# Reading an antibody interface with the HscB J domain

The target is the J domain of the co-chaperone protein HscB homolog from Aeromonas salmonicida.

Target sequence: NHFELFGLVEGFELDTRKLADTYRQLQTQFHPDRFATAPEREQLVAVQRAAQINDAYTTLKTPLRRAEYLLSL

Starting antibody Fv, with VH and VL each numbered sequentially: VH: EVQLVQSGAEVKKPGSSVKVSCKASGYTFNFYTISWVRQAPGQGLEWMGEIILNYDLTYYAQKFQGRVTITADESTSTAYMELSSLRSEDTAVYYCARPNPLLTEFNYWGQGTLVTVSS VL: NFMLTQPHSVSESPGKTVTISCTRSSGSIGDNFVQWYQQRPGSAPTTVIYRNTERPSGVPDRFSGSIDSSSNSASLTISGLKTEDEADYYCQSRDSNLSAVVFGGGTKLTVL

In silico complex, binder last:
């Protein structure tokens, strides 16, 4: 789930500064451009992984989306 | 809770093969990776390979390429590692482990399976 | 791929501080996250540091991780050593394509 992706404890309360800092680290580490010379399947996985990071961040970033996500669990 | 439970210890003769199982529970099996790591007596950790279940993509450490086969059965949530052409140097504890979804740290480890190759 | 080199053993007295190094042979240490694992005899490894500097829940803050780009190395530092810290410690990282995993050779920590 999204909390595990960021190394966060599942719950409504979270450190938004830590979330943002972790997001920046993950974006740098897993940017699809780093895999541009990799085989085609690894390139596709890299794009999907980057999308997963972005989706998780936007879901956890705002209290409303975070709460809706927790209810879906 | 996430659990990885491995098959029991095995004693094998040189030249044979071994297949170790790793049954996963507590999470959606086919969304995660299963990695295999071994450790010979008194030695360090050695990564053997992994299967990325969602893409059926499998990587092997160069040292084991050609001798190791990693597979999974999604219907039983079980991963397998088969090592062929066994030698005495293959005597080790074999672990399965599940990395974080971003393939960073290994958060969950199986209990280990001792494989002894007697000469 | 690359190697991660650790000292074979380190020792220190209770209450003191040790640092275990992990040097990457090729590629930049900063380009892929480094993890550190503790392993006691007869047990599977457990994570003490992930993503270079982060501690999992339940790991004491006397465990810390750092990266040094100039020496192309990572370090695990354990302050306030306790006898329970006596264990083997491994660093780990991945190649740039995330297609292979490398562990360091391991360091035996003795607490005298």
């Amino acid at each position: 789930n999204h909390f595990e992706l960021f190394g966060l404890v599942e719950g409504f309360e979270l450190d938004t500064r830590k979330l943002a800092d972790t997001y920046r680290q993950l974006q740098t580490q897993f940017h699809p451009d780093r895999f541009a010379t990799a085989p085609e399947r690894e390139q596709l996985v890299a794009v999907q992984r980057a999308a997963q990071i972005n989706d998780a961040y936007t879901t956890l970033k705002t209290p409303l989306r975070r709460a809706e996500y927790l209810l879906s669990l | 809770e996430v659990q990885l439970v491995q098959s029991g210890a095995e004693v094998k003769k040189p030249g044979s093969s071994v297949k170790v199982s790793c049954k996963a529970s507590g999470y959606t099996f086919n969304f995660y990776t299963i990695s295999w790591v071994r450790q010979a007596p008194g030695q360090g950790l050695e990564w053997m390979g992994e299967i990325i279940l969602n893409y059926d993509l499998t990587y092997y450490a160069q040292k084991f390429q050609g001798r190791v086969t990693i597979t999974a059965d999604e219907s039983t949530s079980t991963a397998y590692m088969e090592l062929s052409s066994l030698r005495s140097e293959d005597t080790a504890v074999y672990y399965c482990a599940r990395p974080n979804p971003l393939l960073t740290e290994f958060n969950y480890w199986g209990q280990g399976t001792l494989v002894t190759v007697s000469s | 791929n690359f190697m991660l080199t650790q000292p074979h053993s380190v020792s220190e007295s209770p209450g003191k501080t040790v640092t275990i190094s992990c040097t990457r042979s090729s590629g930049s240490i900063g380009d892929n996250f480094v993890q550190w694992y503790q392993q006691r005899p007869g047990s599977a490894p457990t994570t003490v540091i992930y993503r270079n500097t982060e501690r999992p829940s339940g790991v004491p803050d006397r465990f810390s991780g750092s990266i040094d780009s100039s020496s192309n190395s990572a370090s695990l530092t354990i302050s306030g050593l306790k006898t329970e810290d006596e264990a083997d410690y491994y660093c780990q990282s991945r190649d740039s394509n995330l297609s292979a995993v490398v562990f360091g050779g391991g360091t035996k920590l003795t607490v005298l």

All structures and binding outcomes here are computational predictions, and none has been measured.

## The VH loops around target Arg41 and Arg49

Round 1. VH Leu103, in CDR-H3, only grazes target Arg49. Should we expect VH L103K to boost binding?

Result: No, expect a large decline. The variant cannot be placed reliably on the target. A plausible reason is that lysine brings a positive charge close to the positive Arg49. The starting design remains our baseline.

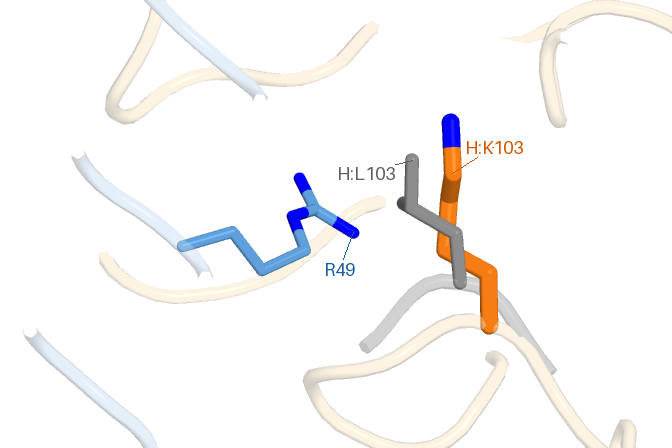
VH L103K beside target Arg49, with the old side chain in gray, the new one in orange and the target in blue. In every panel, a dashed line is a polar contact in that particular model; the text goes by what most predictions agree on, which may be fewer bonds.

Round 2. In CDR-H2, VH Asp56 brushes target Arg41, and VH Leu57 rests against it. Does VH D56G/L57A leave binding unchanged?

Result: No, predicted binding goes down. No dependable bound structure emerges. Alanine may give up useful packing and glycine may loosen the loop, but we cannot separate their effects.

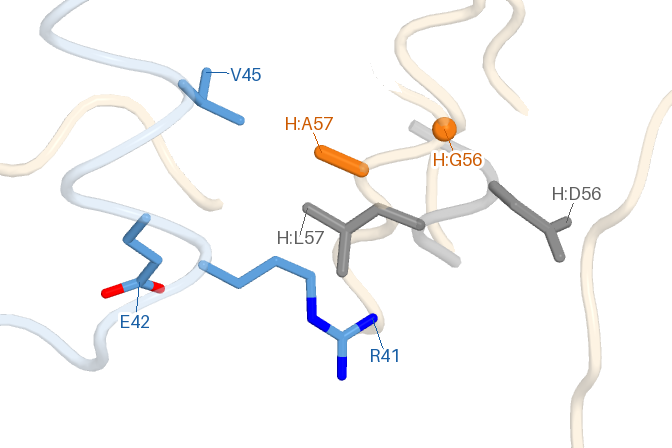
VH D56G/L57A with target Arg41, Glu42 and Val45.

Round 3. VH Thr33, in CDR-H1, has no consistent target contact, while VH Thr104, in CDR-H3, just reaches target Phe30. What verdict describes the predicted consequence of VH T33D/T104Y?

Result: Improvement. VH Asp33 forms a salt bridge with target Arg49, whereas VH Tyr104 finds no lasting partner. Elsewhere, VL Arg51 gains contacts with target Gly7 and Lys18, and VL Asp31 loses its backbone hydrogen bond to target Arg34. The new charge pair is an attractive explanation, though it is not tested alone. Both changes enter the baseline.

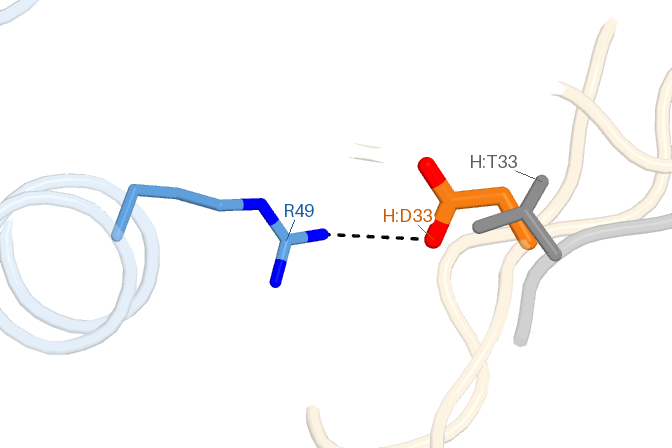
VH T33D with target Arg49.

## CDR-H3 and the surrounding contacts

Round 4. VH Pro101, in CDR-H3, lies against target Leu5 and Arg49. The framework residue VL Tyr50 rests on target Gly7 and hydrogen-bonds to its backbone. If you tried VH P101Q/VL Y50L, what would you anticipate?

Result: A steep decline in predicted binding. The model settles on no convincing complex. Losing proline's rigid ring could unsettle the loop, and leucine lacks tyrosine's hydrogen-bonding hydroxyl, so either change could be responsible.

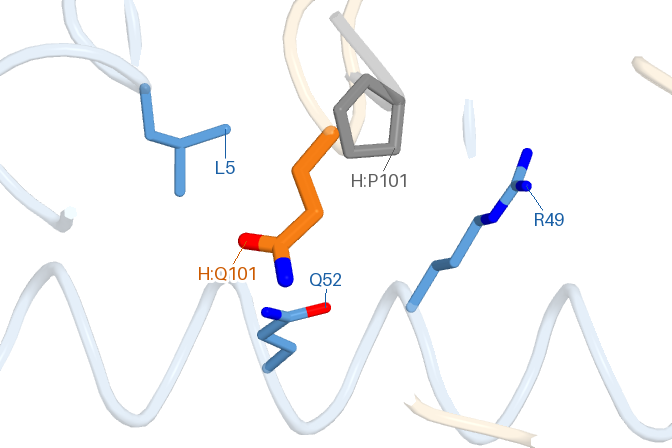
VH P101Q with target Leu5, Arg49 and Gln52.

Round 5. VH Asn54, in CDR-H2, makes no regular contact, and VL Arg94, in CDR-L3, skims target Gln29 and Phe30. Would you call VH N54L/VL R94Y a stronger or weaker binder?

Result: Weaker, by prediction. VL Tyr94 packs against target Gln29, while VH Leu54 stays unengaged. Some contacts appear elsewhere, but others go, including the hydrogen bond from VH Tyr59 to target Glu42. The rearrangement may cost more than the new packing returns.

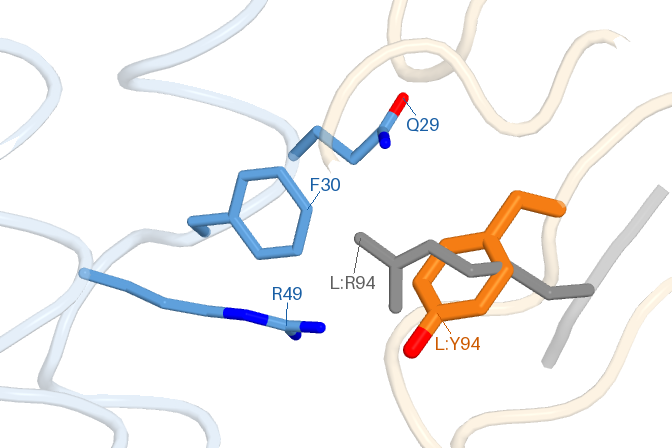
VL R94Y with target Gln29, Phe30 and Arg49.

Round 6. VH Leu103 now lightly touches target Leu5, Phe6, Gly7 and Leu26. VL Ser96, in CDR-L3, hydrogen-bonds to target Arg34. Should we expect VH L103M/VL S96G to boost binding?

Result: No, expect a decline. VH Met103 settles against target Phe6 and Gly7, and VL Gly96 bonds to target Arg34 through its backbone. VL Arg51 trades its contacts with target Gly7 and Lys18 for a hydrogen bond to Thr22. Both new residues are more flexible, which may offset the closer fit.

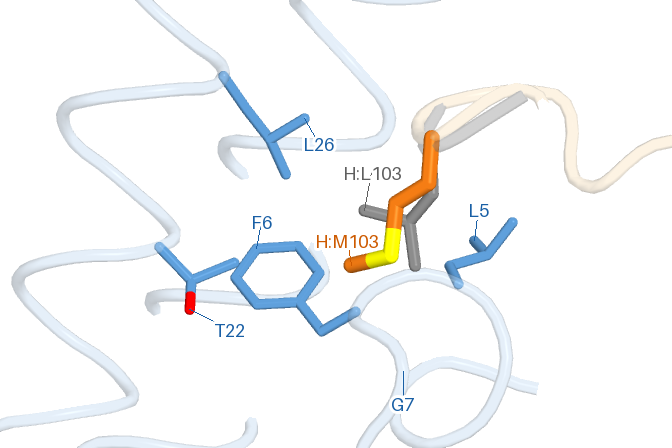
VH L103M with target Leu5, Phe6, Gly7, Thr22 and Leu26.

Round 7. VH Asn100, in CDR-H3, hydrogen-bonds to the backbone of target Glu4. Does VH N100S leave binding unchanged?

Result: No, computed binding falls sharply. The variant's position on the target becomes uncertain. Serine is also polar, but a helix backbone has little freedom to move toward it, so the shorter side chain probably cannot reproduce asparagine's bond.

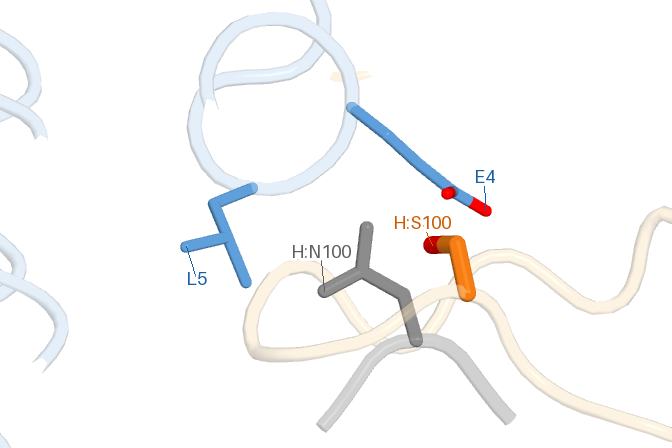
VH N100S with target Glu4 and Leu5.

## CDR-H2 and the VL loops

Round 8. VH Leu57 lies against both Arg41 and Glu42 of the target. If you tried VH L57E, what outcome would you anticipate?

Result: A large predicted decline. There is no trustworthy complex to inspect. Glutamate could in principle pair with the arginine, but it would also sit beside the negative Glu42. Repulsion and lost nonpolar packing are reasonable suspects.

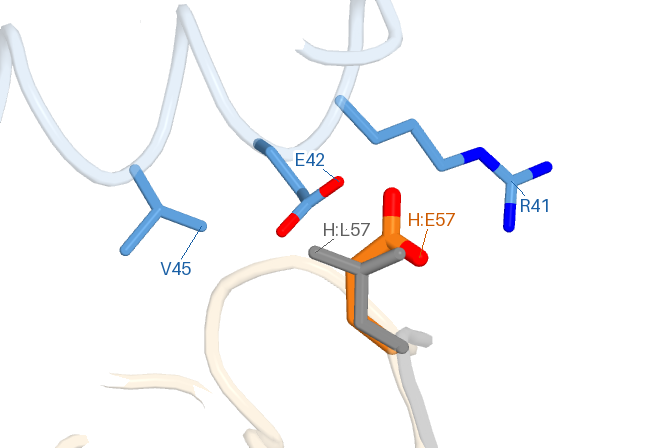
VH L57E laid onto the earlier design's pose, with target Arg41, Glu42 and Val45.

Round 9. VH Tyr55, in CDR-H2, covers target Leu44, Val45 and Gln48, and its backbone bonds to Arg41. VL Arg51, in CDR-L2, bonds to the backbone of target Phe6 and Gly7 and lies against the similarly charged Lys18. Would VH Y55W/VL R51H be stronger or weaker?

Result: Weaker in the model. VH Trp55 keeps the old contacts and adds a hydrogen bond to target Gln48. VL His51 instead meets target Thr22 and Gln25. Losing arginine's backbone bonds may outweigh any relief from repulsion, although the bulkier tryptophan could also contribute.

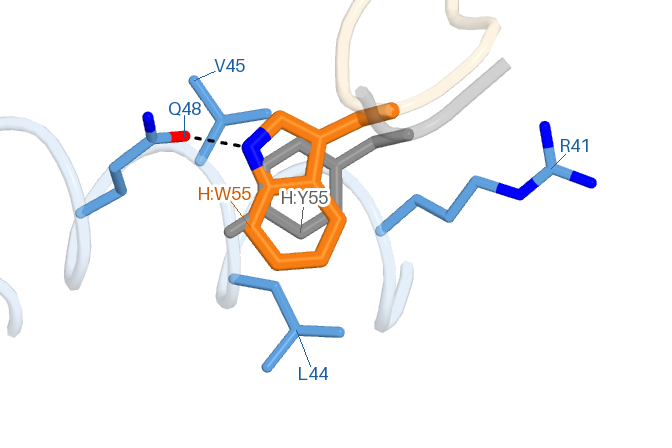
VH Y55W with target Arg41, Leu44, Val45 and Gln48.

Round 10. VL Glu54, in CDR-L2, packs against target Lys18 and forms a salt bridge with it. What verdict describes the predicted effect of VL E54D?

Result: Improvement. VL Asp54 keeps both interactions, so the contacts alone do not explain the gain. Perhaps the shorter side chain gives up less freedom when it pairs with lysine. The change joins the baseline.

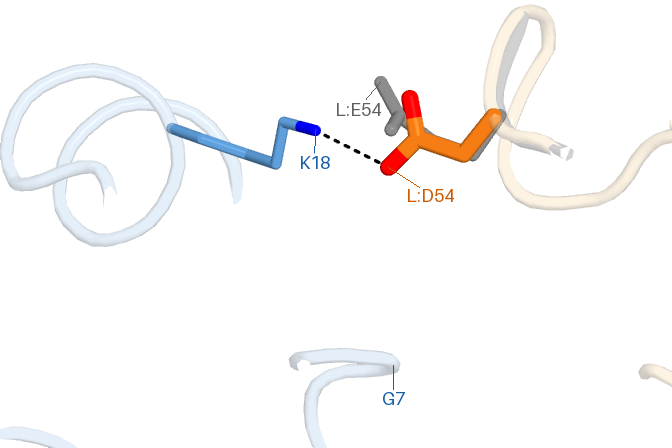
VL E54D with target Gly7 and Lys18.

Round 11. VL Phe33, in CDR-L1, lies across Gln25, Leu26 and Gln29 on a target helix. Should we expect VL F33Q to boost binding?

Result: No, expect a severe decline. VL Gln33 hydrogen-bonds to target Gln29 but loses the ring's packing, and VL Arg51 loses contacts with target Phe6 and Lys18. Despite its glutamines, this patch seems to prefer a broad aromatic face to a polar partner.

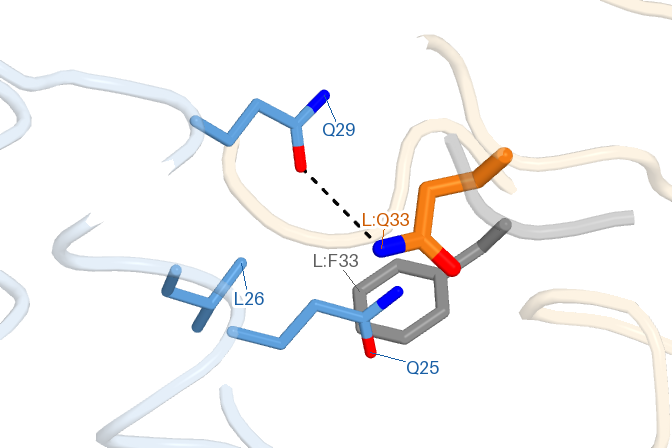
VL F33Q with target Gln25, Leu26 and Gln29.

## The target's N-terminal stretch and the Val45 helix

Round 12. VH Leu57 rests on target Arg41 and Glu42, while VH Asn100 now bonds to the backbone of target Glu4 and Leu5. Does VH L57Y/N100R leave binding unchanged?

Result: No, predicted binding drops a long way. VH Tyr57 keeps leucine's partners, but VH Arg100 merely brushes target Glu4 and Gly7. The lost backbone bonds are a likely cause, in keeping with VH N100S. Tyrosine may share the blame, since neighboring CDR-H2 residues also lose contacts.

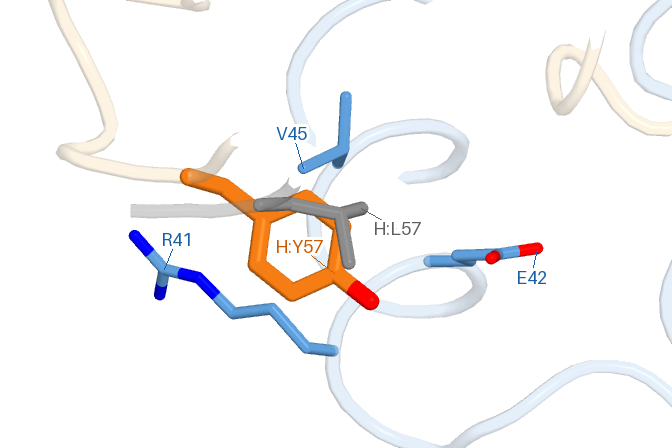
VH L57Y with target Arg41, Glu42 and Val45.

Round 13. VH Tyr104 has no stable target partner, and VL Asn52, in CDR-L2, only grazes target Gln25. What verdict sums up the prediction for VH Y104K/VL N52T?

Result: Improvement. Neither new residue touches the target consistently, so the contacts offer no explanation, and neither change can take the credit alone. Both are carried into the baseline.

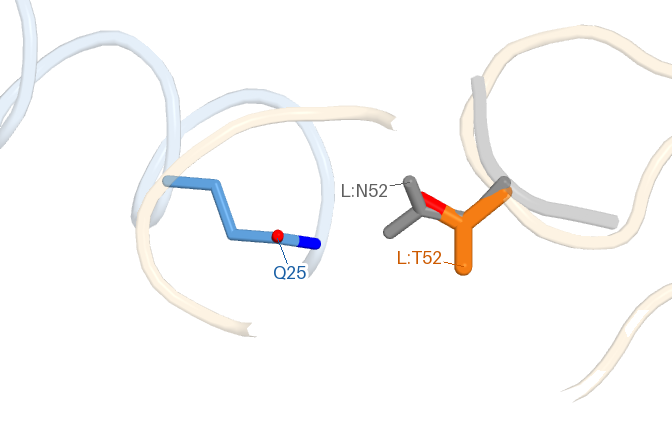
VL N52T with target Gln25.

Round 14. VH Ile52, in CDR-H2, sits against target Val45. If you tried VH I52L, what would you anticipate?

Result: A decline in modelled binding. VH Leu52 hardly reaches the valine. Other contacts shift too, with hydrogen bonds to the backbone of target Leu5 and Phe6 lost and VH Lys104 approaching the positive target Arg49. Isoleucine branches closer to the backbone than leucine does, and that shape apparently fits better here.

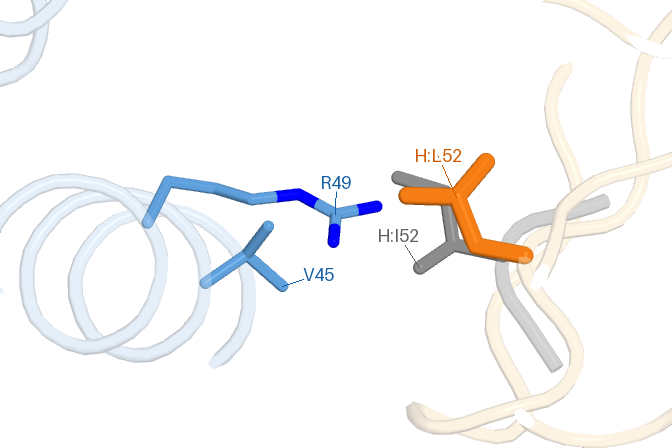
VH I52L with target Val45 and Arg49.

Round 15. VH Asn100 holds the backbone of target Glu4 and Leu5, while VL Asn32, in CDR-L1, skims target Gln29. Would you call VH N100H/VL N32S stronger or weaker?

Result: Much weaker, by prediction. No reliable binding arrangement is found. Histidine's ring may be unable to match asparagine's bonding geometry, which would agree with the serine and arginine variants, though the VL change may also matter.

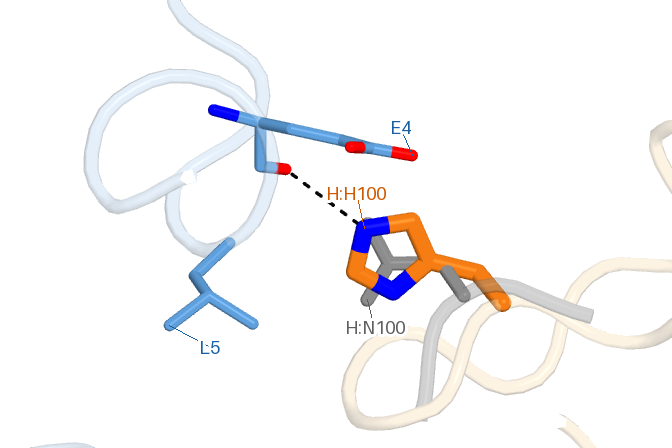
VH N100H with target Glu4 and Leu5.

Round 16. VH Tyr59, in CDR-H2, packs against target Glu42 and hydrogen-bonds to it. VH Pro101 contacts target Leu5 and Arg49. Should we expect VH Y59R/P101T to boost binding?

Result: No, expect a decline. VH Arg59 forms a salt bridge with target Glu42, but VH Thr101 keeps only the Arg49 contact. Beside it, VH Asn100 loses its bond to target Leu5, and VH Leu102 its packing with target Phe6. A looser CDR-H3 may cost more than the charge pair supplies.

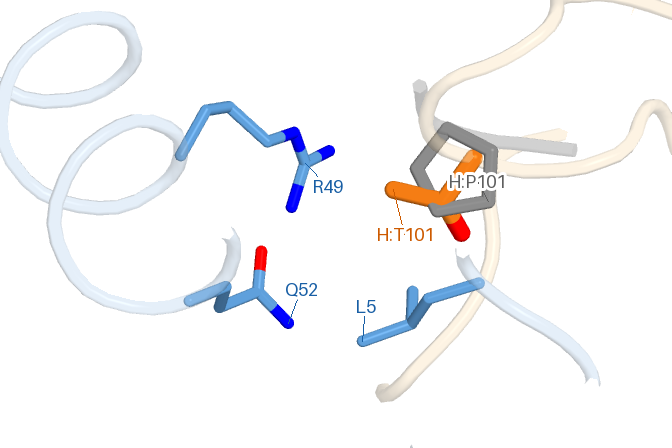
VH P101T with target Leu5, Arg49 and Gln52.

## The whole interface

The best design is the baseline from round 13. It differs from the start by VH T33D/T104K and VL N52T/E54D, and is predicted to bind far better.

Final sequence: VH: EVQLVQSGAEVKKPGSSVKVSCKASGYTFNFYDISWVRQAPGQGLEWMGEIILNYDLTYYAQKFQGRVTITADESTSTAYMELSSLRSEDTAVYYCARPNPLLKEFNYWGQGTLVTVSS VL: NFMLTQPHSVSESPGKTVTISCTRSSGSIGDNFVQWYQQRPGSAPTTVIYRTTDRPSGVPDRFSGSIDSSSNSASLTISGLKTEDEADYYCQSRDSNLSAVVFGGGTKLTVL

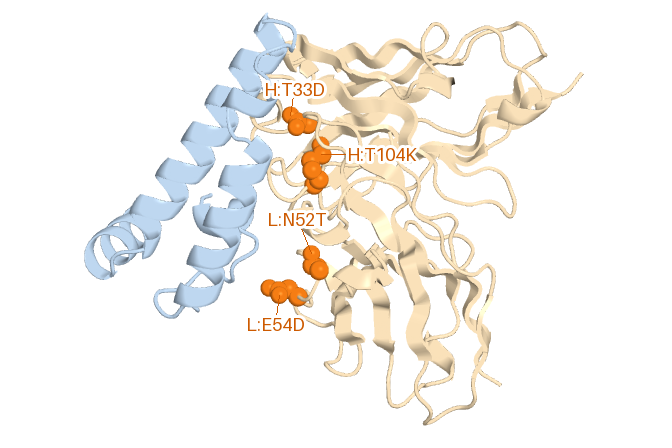
The final complex, with the target in pale blue, the binder in pale orange and side chains that differ from the start as orange spheres.

What, then, does this target want? In CDR-H3, the predictions favor VH Asn100 for bonding to the backbone of target Glu4 and Leu5, and probably the rigid VH Pro101, which is replaced only in pairs. VH Leu102, never varied, fills a largely hydrophobic patch that includes target Leu5, Phe6, Leu26, Phe30 and Ile53.

Along the helices, the predictions favor well-fitted nonpolar side chains: aromatic VL Phe33 on target Gln25 and Leu26, branched VH Ile52 on target Val45, and VH Leu57 beside target Arg41 and Glu42. They also favor short acidic partners for positive charges, with VL Asp54 at target Lys18 and, on evidence from a paired change, VH Asp33 at target Arg49. Paired changes likewise suggest keeping VL Tyr50 and Arg51 for the target backbone around Gly7, and VH Tyr55 and Tyr59 along the Val45 helix.

The predictions argue against lysine at VH 103, glutamate at VH 57, replacing VH Asn100, and exchanging the ring at VL 33 for a polar group. In these models, a new hydrogen bond or salt bridge often fails to help when established packing or bonds to the target backbone are lost along with it.